Side-chain replacements in a minibinder against a DUF1642 protein

The site on the DUF1642 domain-containing protein from Lacticaseibacillus paracasei mixes hydrophobic side chains with charged ones, spread over helices, strands and loops. A binder has to cover the nonpolar surface while leaving each nearby charge either a partner or access to water. All structures and binding effects described here are model predictions, and experiments could show something different.

Target sequence: MSEEKLYAVKNDEGLLLLYSEQGAPLWRVWGEMFADKPAAERAAHAENGHVFTVIEEPKKVVLSEKQAGIVEKARVSDIPATYISDHTDAYNCEESLLINAYVNGYTVAKEKKYNVKVPQTQTSYYYKGSDGHVHASDTSGGLDNQFSDYELQQYGLDGERFTKEEVTDDGIH

Starting design, an 82-residue minibinder: GEEEIRAVMIRAEDAIEQGGSLEELEAAERELEALIRSKRKELKENPDDEEARAIYNKYQLGMHLTVLQLRRSIREAKAAAQ

Computed backbone of the complex, before any changes:
């Protein structure tokens, strides 16, 4: 299976060239995708734009764990864009960022991690089992025992009765 | 196909550009959402259809961004009606 190269035409404002039903040029957040680079170059010259290559693996955006959670829930929702719109502030760039992340992928910013002690024990800690549930062990080291703030909420470990102990970055002096 | 996606997206963009009525904008949003739903179902039911996947990937970002634009225009049209 070969990688398909596509080209688009962009103006200085970052908008993409699109042709209306009547053939008039428009500049919008989406545009014509050209398979033929010379065709894209001709359109760019005619409309004072610039050709760029649309690649399959674009630069991935960096998200917080909360934002990543929104994207993953959107992925299984009826209409991803509607889910993202309903769960982000409509008056900032976050909607477009999350749509881009949904389509093109993302990485998650490093966040604080915690070990969570089982209440009323001295040495038992929670860990995430392969079954998708939390378990407890006195020997949780080497197990999946680190939780972000988001994961604490997801697993129900964010209440005041739980003692969380921040995992510090190794190699910090 | 691809012609169906382009036709729906062009109608949506025309509604946005021309400052369509609230009714026109909402109809365009419903049409585009129905298209997205249909294409996602098609890919789920036909996971080995590489041509359908390639076409969807080509337009996926644009379709979802256009839904956001329609929703913004609708909010503005509702605010102006007050």
């Amino acid at each position: 299976m070969s990688e398909e190269k596509l080209y688009a035409v962009k103006n200085d404002e970052g908008l993409l060239l699109l042709y209306s039903e009547q053939g008039a040029p428009l500049w919008r957040v989406w545009g014509e995708m050209f398979a033929d680079k010379p065709a894209a170059e001709r359109a760019a010259h005619a409309e004072n734009g610039h050709v760029f290559t649309v690649i399959e693996e674009p630069k991935k955006v960096v998200l917080s764990e909360k934002q990543a959670g929104i994207v993953e829930k959107a992925r299984v929702s009826d209409i991803p864009a509607t889910y993202i719109s309903d769960h982000t502030d409509a008056y900032n760039c976050e909607e477009s960022l999350l749509i881009n992340a949904y389509v093109n992928g993302y990485t998650v910013a490093k966040e604080k991690k915690y070990n969570v002690k089982v209440p009323q024990t001295q040495t038992s800690y929670y860990y995430k089992g392969s079954d998708g549930h939390v378990h407890a062990s006195d020997t949780s080291g080497g197990l999946d025992n680190q939780f972000s703030d988001y994961e604490l909420q997801q697993y129900g470990l964010d209440g005041e009765r739980f003692t969380k102990e921040e995992v510090t970055d190794d190699g910090i002096h | 196909g691809e012609e169906e996606i382009r036709a729906v997206m062009i109608r949506a963009e025309d509604a946005i550009e021309q400052g369509g009525s609230l009714e026109e904008l909402e109809a365009a949003e419903r049409e585009l959402e129905a298209l997205i739903r249909s294409k996602r179902k098609e890919l789920k039911e036909n996971p080995d259809d590489e041509e359908a996947r390639a076409i969807y990937n080509k337009y996926q970002l644009g379709m979802h961004l256009t839904v956001l634009q329609l929703r913004r225009s609708i909010r503005e049209a509702k605010a102006a009606a007050q």

Binder helix 1 lies against target R28 and W30, helix 2 meets the loop around target I79, and helix 3 covers target P80, A81, I99, Y102 and V103. Each step modifies the working design, the best one so far, and is compared with it.

E13Q/E50V leaves predicted affinity about the same and is not kept. Binder Q13 still rests against target L18 and R28, with a hydrogen bond to R28 in place of the salt bridge, which suggests that the charge is dispensable. Binder position 50 makes no lasting contact in either form.

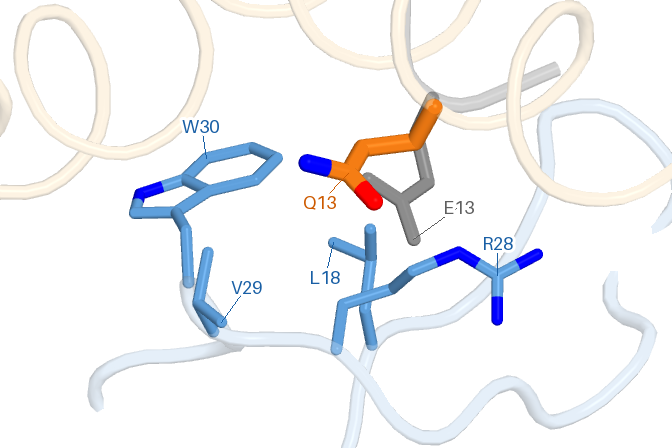
E13Q is shown near target L18, R28, V29 and W30, with the old side chain gray, the new one orange and target residues blue. These views use one predicted model apiece and draw its polar contacts as dashes; some don't hold up in repeat predictions, and the text doesn't count them.

E13D/K58Y has no clear effect on predicted binding and is set aside. The shorter binder D13 keeps the salt bridge to target R28 but loses L18. Binder Y58 exchanges target L6 for A8, G31, M33 and V54 and hydrogen-bonds to the backbone of G31 and E32, yet the added contacts bring no net benefit.

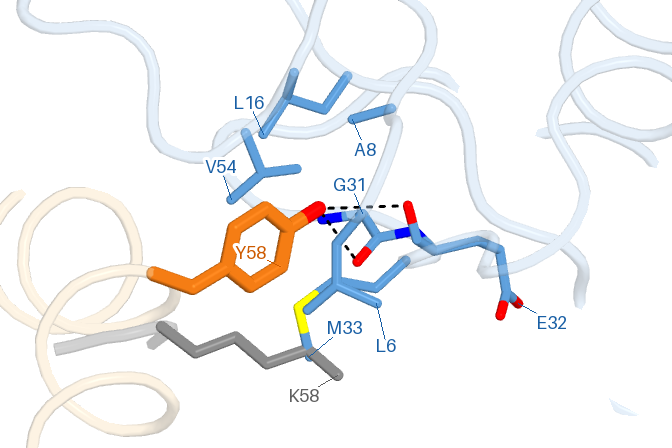
K58Y is shown with target L6, A8, G31, E32, M33 and V54.

With E3S, predicted affinity holds level, and the working design stands. Neither glutamate nor serine at this helix 1 position engages the target consistently.

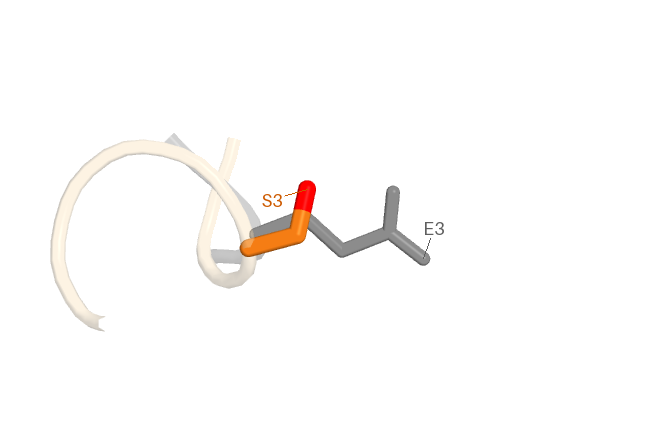
E3S is shown with no target residue near enough to draw.

Q69M is predicted to leave binding much as it was and is not adopted. Binder Q69, on helix 3, lies against target V29. Methionine could suit that nonpolar neighbor, but the variant cannot be placed reliably, so its contacts are unknown.

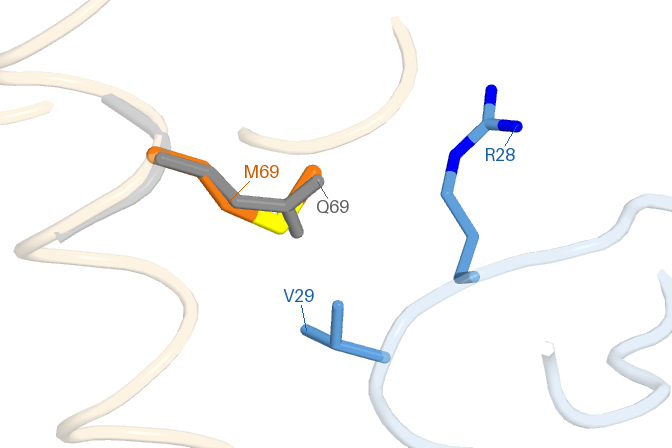
Q69M is shown beside target R28 and V29.

M9W/E33Y/L61I is predicted to weaken binding and is dropped. Beforehand, binder M9 touches target W30, binder E33 contacts target I79 and hydrogen-bonds to T82, and binder L61 covers target N100 and V103. Two bulky rings and a β-branched side chain may fit these places poorly, but the new pose is uncertain and no single replacement can be blamed.

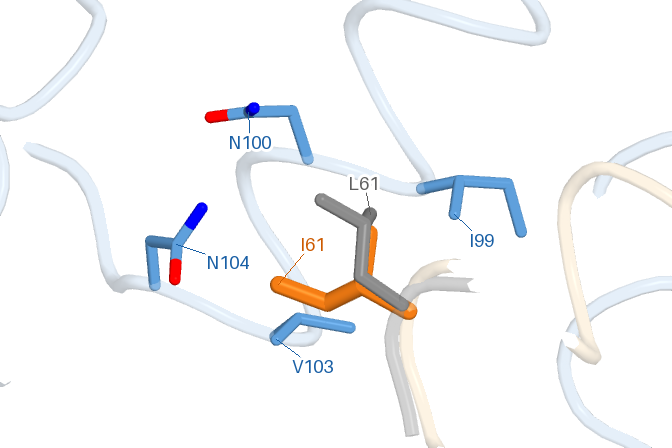
L61I is laid onto the earlier pose near target I99, N100, V103 and N104.

Predicted affinity falls with E13Q/I36A/R72Y, which is discarded. The replacements shorten binder I36, which lies on target I79, and remove the charge that pairs binder R72 with target E95. Since E13Q is tolerated earlier, these two are the likelier causes, although there is no dependable pose to confirm it.

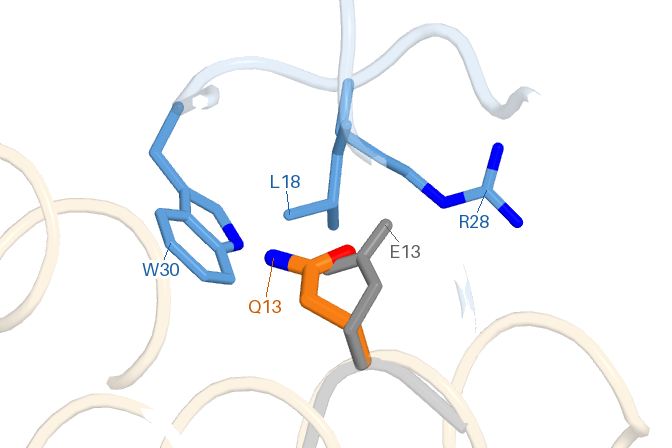
E13Q is laid onto the earlier pose near target L18, R28 and W30.

L61Y/H64F is predicted to strengthen binding and enters the working design. Binder Y61 retains target N100 and V103 and also reaches I99. Binder F64 occupies the same place as the histidine, among target P80, A81, I99 and Y102, where a nonpolar ring is plausibly the better match. Binder R40 also gains a hydrogen bond to target Y102 while losing one to the D78 backbone. The contributions of the two replacements cannot be separated.

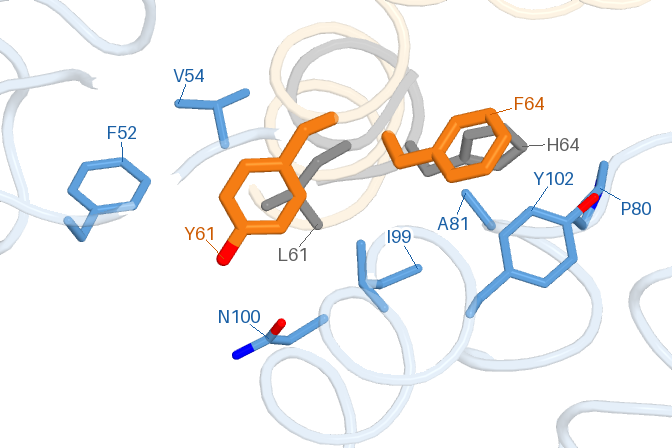
L61Y and H64F are shown with target P80, A81, I99, N100 and Y102.

E13Q/L68M/R72Q makes little difference to predicted affinity and is not retained. Binder M68 keeps target E95 and I99 and trades S85 for S96, while binder Q13 and Q72 give up their salt bridges and only graze the target. Binder R75 now pairs with target E95, which may compensate for losing binder R72.

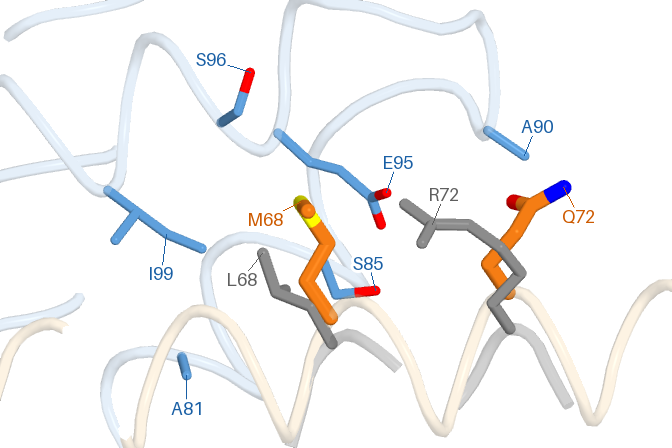
L68M and R72Q are shown with target S85, A90, E95, S96 and I99.

K58Y/L68F/R72G sharply lowers predicted affinity and is rejected. In the working design, binder K58 touches target M33, binder L68 sits among target S85, E95 and I99, and binder R72 pairs with target E95. A rigid phenyl ring may crowd a space that accepts flexible methionine, and glycine may loosen helix 3. Both ideas remain tentative because the variant's placement is unreliable.

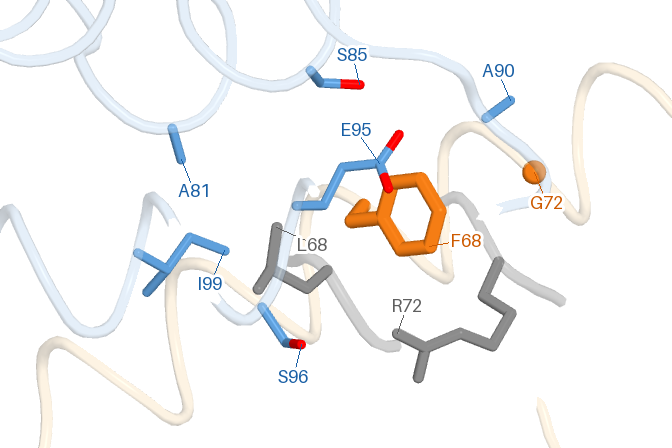
L68F and R72G are shown with target A81, S85, E95 and I99.

R71L alone is predicted to weaken binding, so the arginine stays. Binder R71 hydrogen-bonds to target S85 and forms a salt bridge with D86, whereas leucine can do neither and merely brushes target T82 and S85. This edge of the site appears to need a long polar side chain.

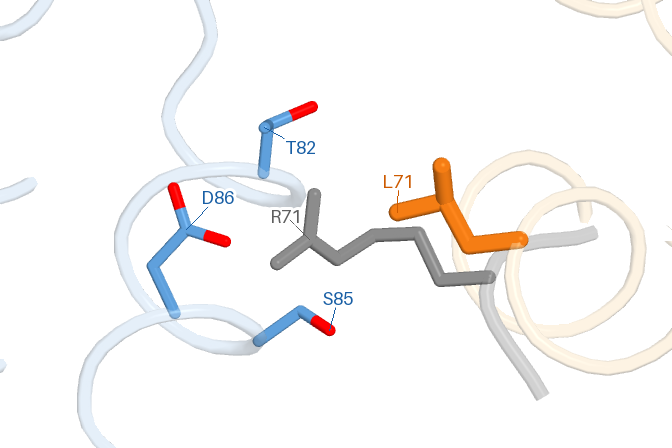
R71L is shown beside target T82, S85 and D86.

With E33D/E50Q/L68Q, predicted affinity falls steeply, and the working design is unchanged. Binder D33 has less reach toward target I79 and T82, and binder Q68 puts an amide where leucine lay against target I99. Either could be costly, while binder E50 has only a glancing contact with target M1 to lose. The new pose is too uncertain to settle the cause.

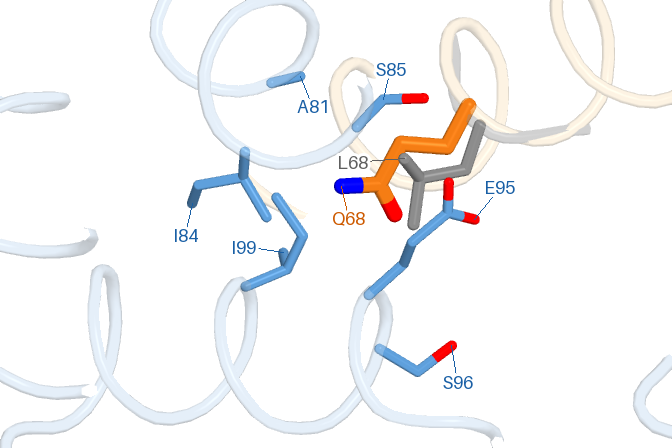
L68Q is laid onto the earlier pose near target A81, S85, E95 and I99.

E17P leaves predicted binding essentially unchanged and is not carried forward. Binder position 17 loses its salt bridge to target R28 and forms nothing stable in its place. That ion pair seems to contribute little, and even proline, which usually disrupts helices, is tolerated here.

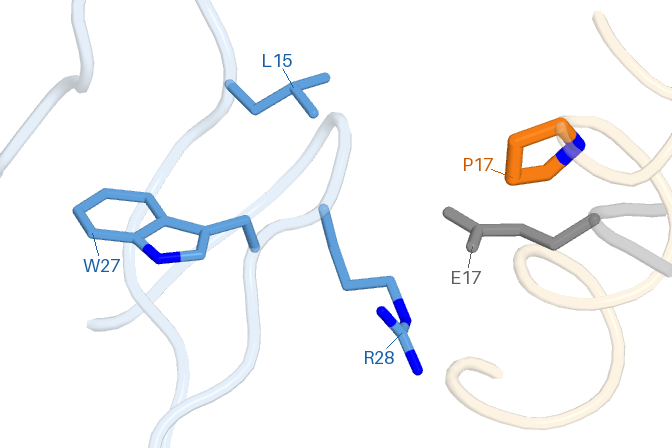
E17P is shown near target L15, W27 and R28.

E33D/I36G/K58R is predicted to weaken binding greatly and is discarded. Binder E33 and I36 both rest on target I79, so shortening them together probably uncovers it, and glycine may also destabilize helix 2. Binder R58 preserves the charge of the lysine that touched target M33. Without a trustworthy pose, the link to helix 2 is only an inference.

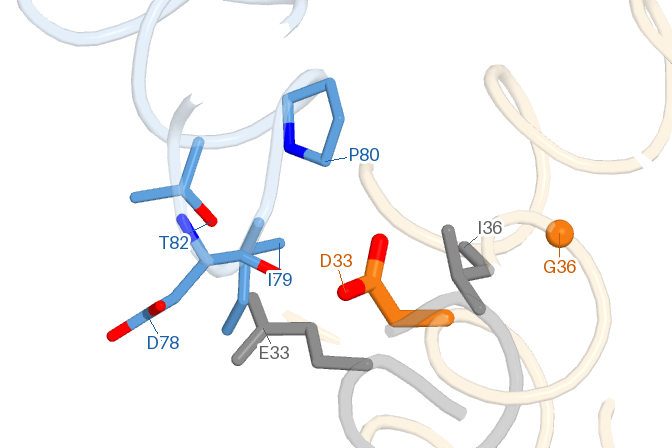
E33D and I36G are shown with target D78, I79, P80 and T82.

Predicted affinity rises with T66I, which joins the working design. Binder T66 has no persistent contact, and isoleucine only just reaches target V29 and W30, so direct contact explains little. Helix 1, however, gains contacts: binder R6 and E13 hydrogen-bond to the target backbone at Y19 and V29, respectively, and binder I10 meets target L18. The more hydrophobic side chain on helix 3 may help seat the neighboring helix.

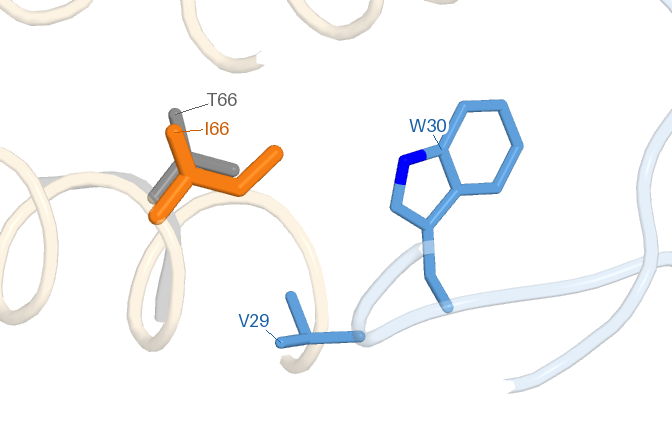
T66I is shown beside target V29 and W30.

E3S/E17R/Q69M is predicted to strengthen binding, and all three replacements are kept. Binder S3 has no regular target partner, and binder M69 lies on target V29 as glutamine did. Binder R17 gives up the salt bridge to target R28 and lies along L15 and R28 despite the like charge. E3S and Q69M are each neutral alone, which points toward E17R, but those steps use an earlier design and the gain may depend on the combination.

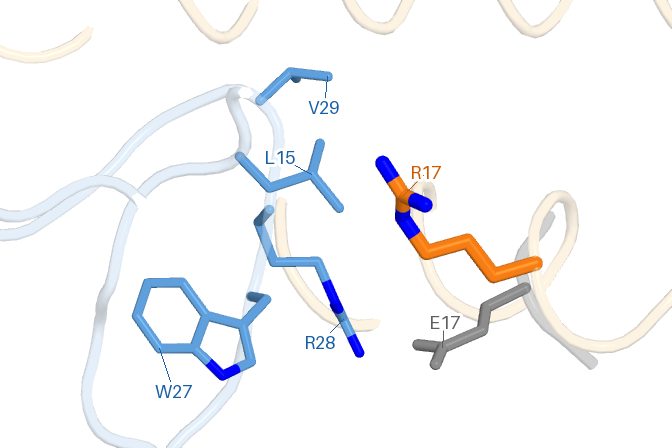
E17R is shown with target L15, W27, R28 and V29.

R17W/I66Y brings a large fall in predicted affinity and is rejected. Binder W17 still contacts target L15 and R28, and binder Y66 presses on target V29 and hydrogen-bonds to its backbone. Elsewhere, binder R6 loses its bonds to target Y19 and E32, and binder I10 leaves target L18. The larger rings may displace helix 1, at a cost that the new contacts do not repay.

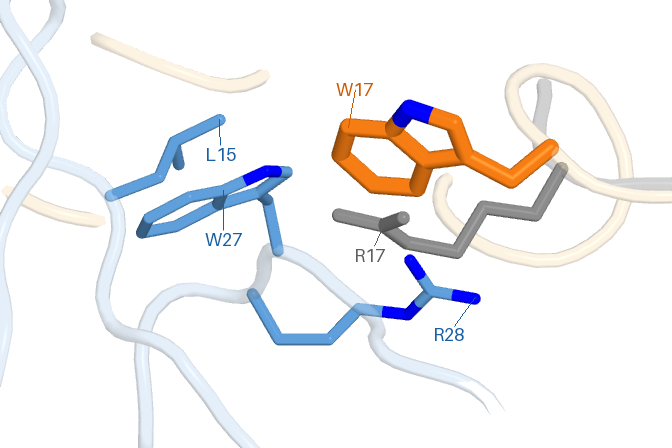
R17W is shown near target L15, W27 and R28, with the old binder laid onto the new pose.

A7S/R53P is neutral for predicted binding and is left out. Binder S7 adds a hydrogen bond to target E21 where alanine had no stable contact, and binder position 53 has no consistent partner either way. The new bond may do little more than replace bonds to water.

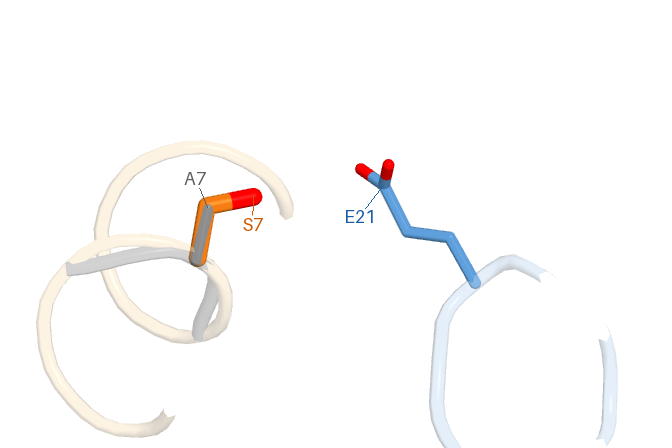
A7S is shown beside target E21.

Y59F/F64M/I66F is predicted to weaken binding markedly and is not kept. Binder F59 stays on target W30, binder M64 keeps the phenylalanine's neighbors, and binder F66 lies against target V29 and W30. However, binder R6 loses target Y19 and W30, and binder R17 loses target L15. As with I66Y, a ring at binder position 66 may disturb helix 1, although neither step isolates it and losing the ring at position 64 could also matter.

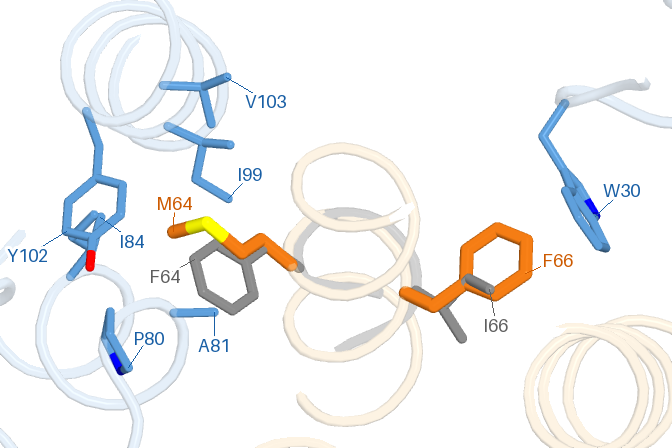
F64M and I66F are shown with target W30, P80, A81, I99 and Y102.

The best design overall carries E3S/E17R/L61Y/H64F/T66I/Q69M. Its predicted affinity is far higher than that of the starting design, and its interface is modelled with confidence.

Final sequence: GESEIRAVMIRAEDAIRQGGSLEELEAAERELEALIRSKRKELKENPDDEEARAIYNKYQYGMFLIVLMLRRSIREAKAAAQ

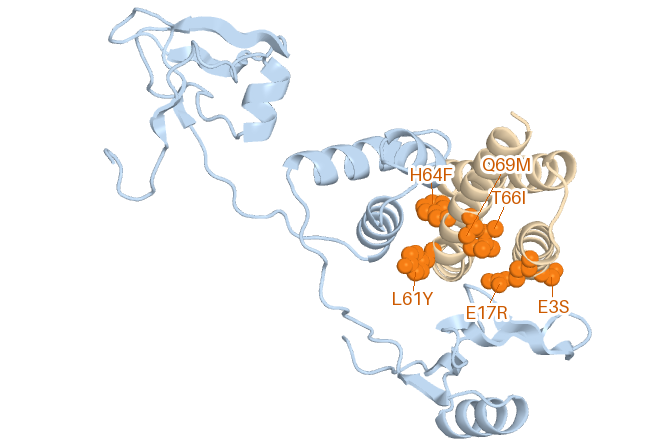
The final complex is shown with the target pale blue, the binder pale orange and the side chains that differ from the start as orange spheres.

The predictions favor a hydrophobic center on binder helix 3: aromatic Y61 and F64 over the patch around target I99, leucine or methionine at position 68, and isoleucine at position 66 near target V29 and W30. Around this center, they favor keeping binder R71 for target S85 and D86, and full-length binder E33 and I36 against target I79, with binder R37 and R40 bonding to the same loop. On helix 1, the favored arrangement has binder R6 bonded to target Y19 and E32, binder M9 and I10 on target W30, and binder D14 paired with target R28. Binder positions 13 and 17 need not be acidic.

The predictions disfavor leucine at binder position 71. On the weaker evidence of combined replacements, they also disfavor shortening positions 33 and 36, an aromatic ring at 66, phenylalanine or glutamine at 68, and glycine within the contacting helices.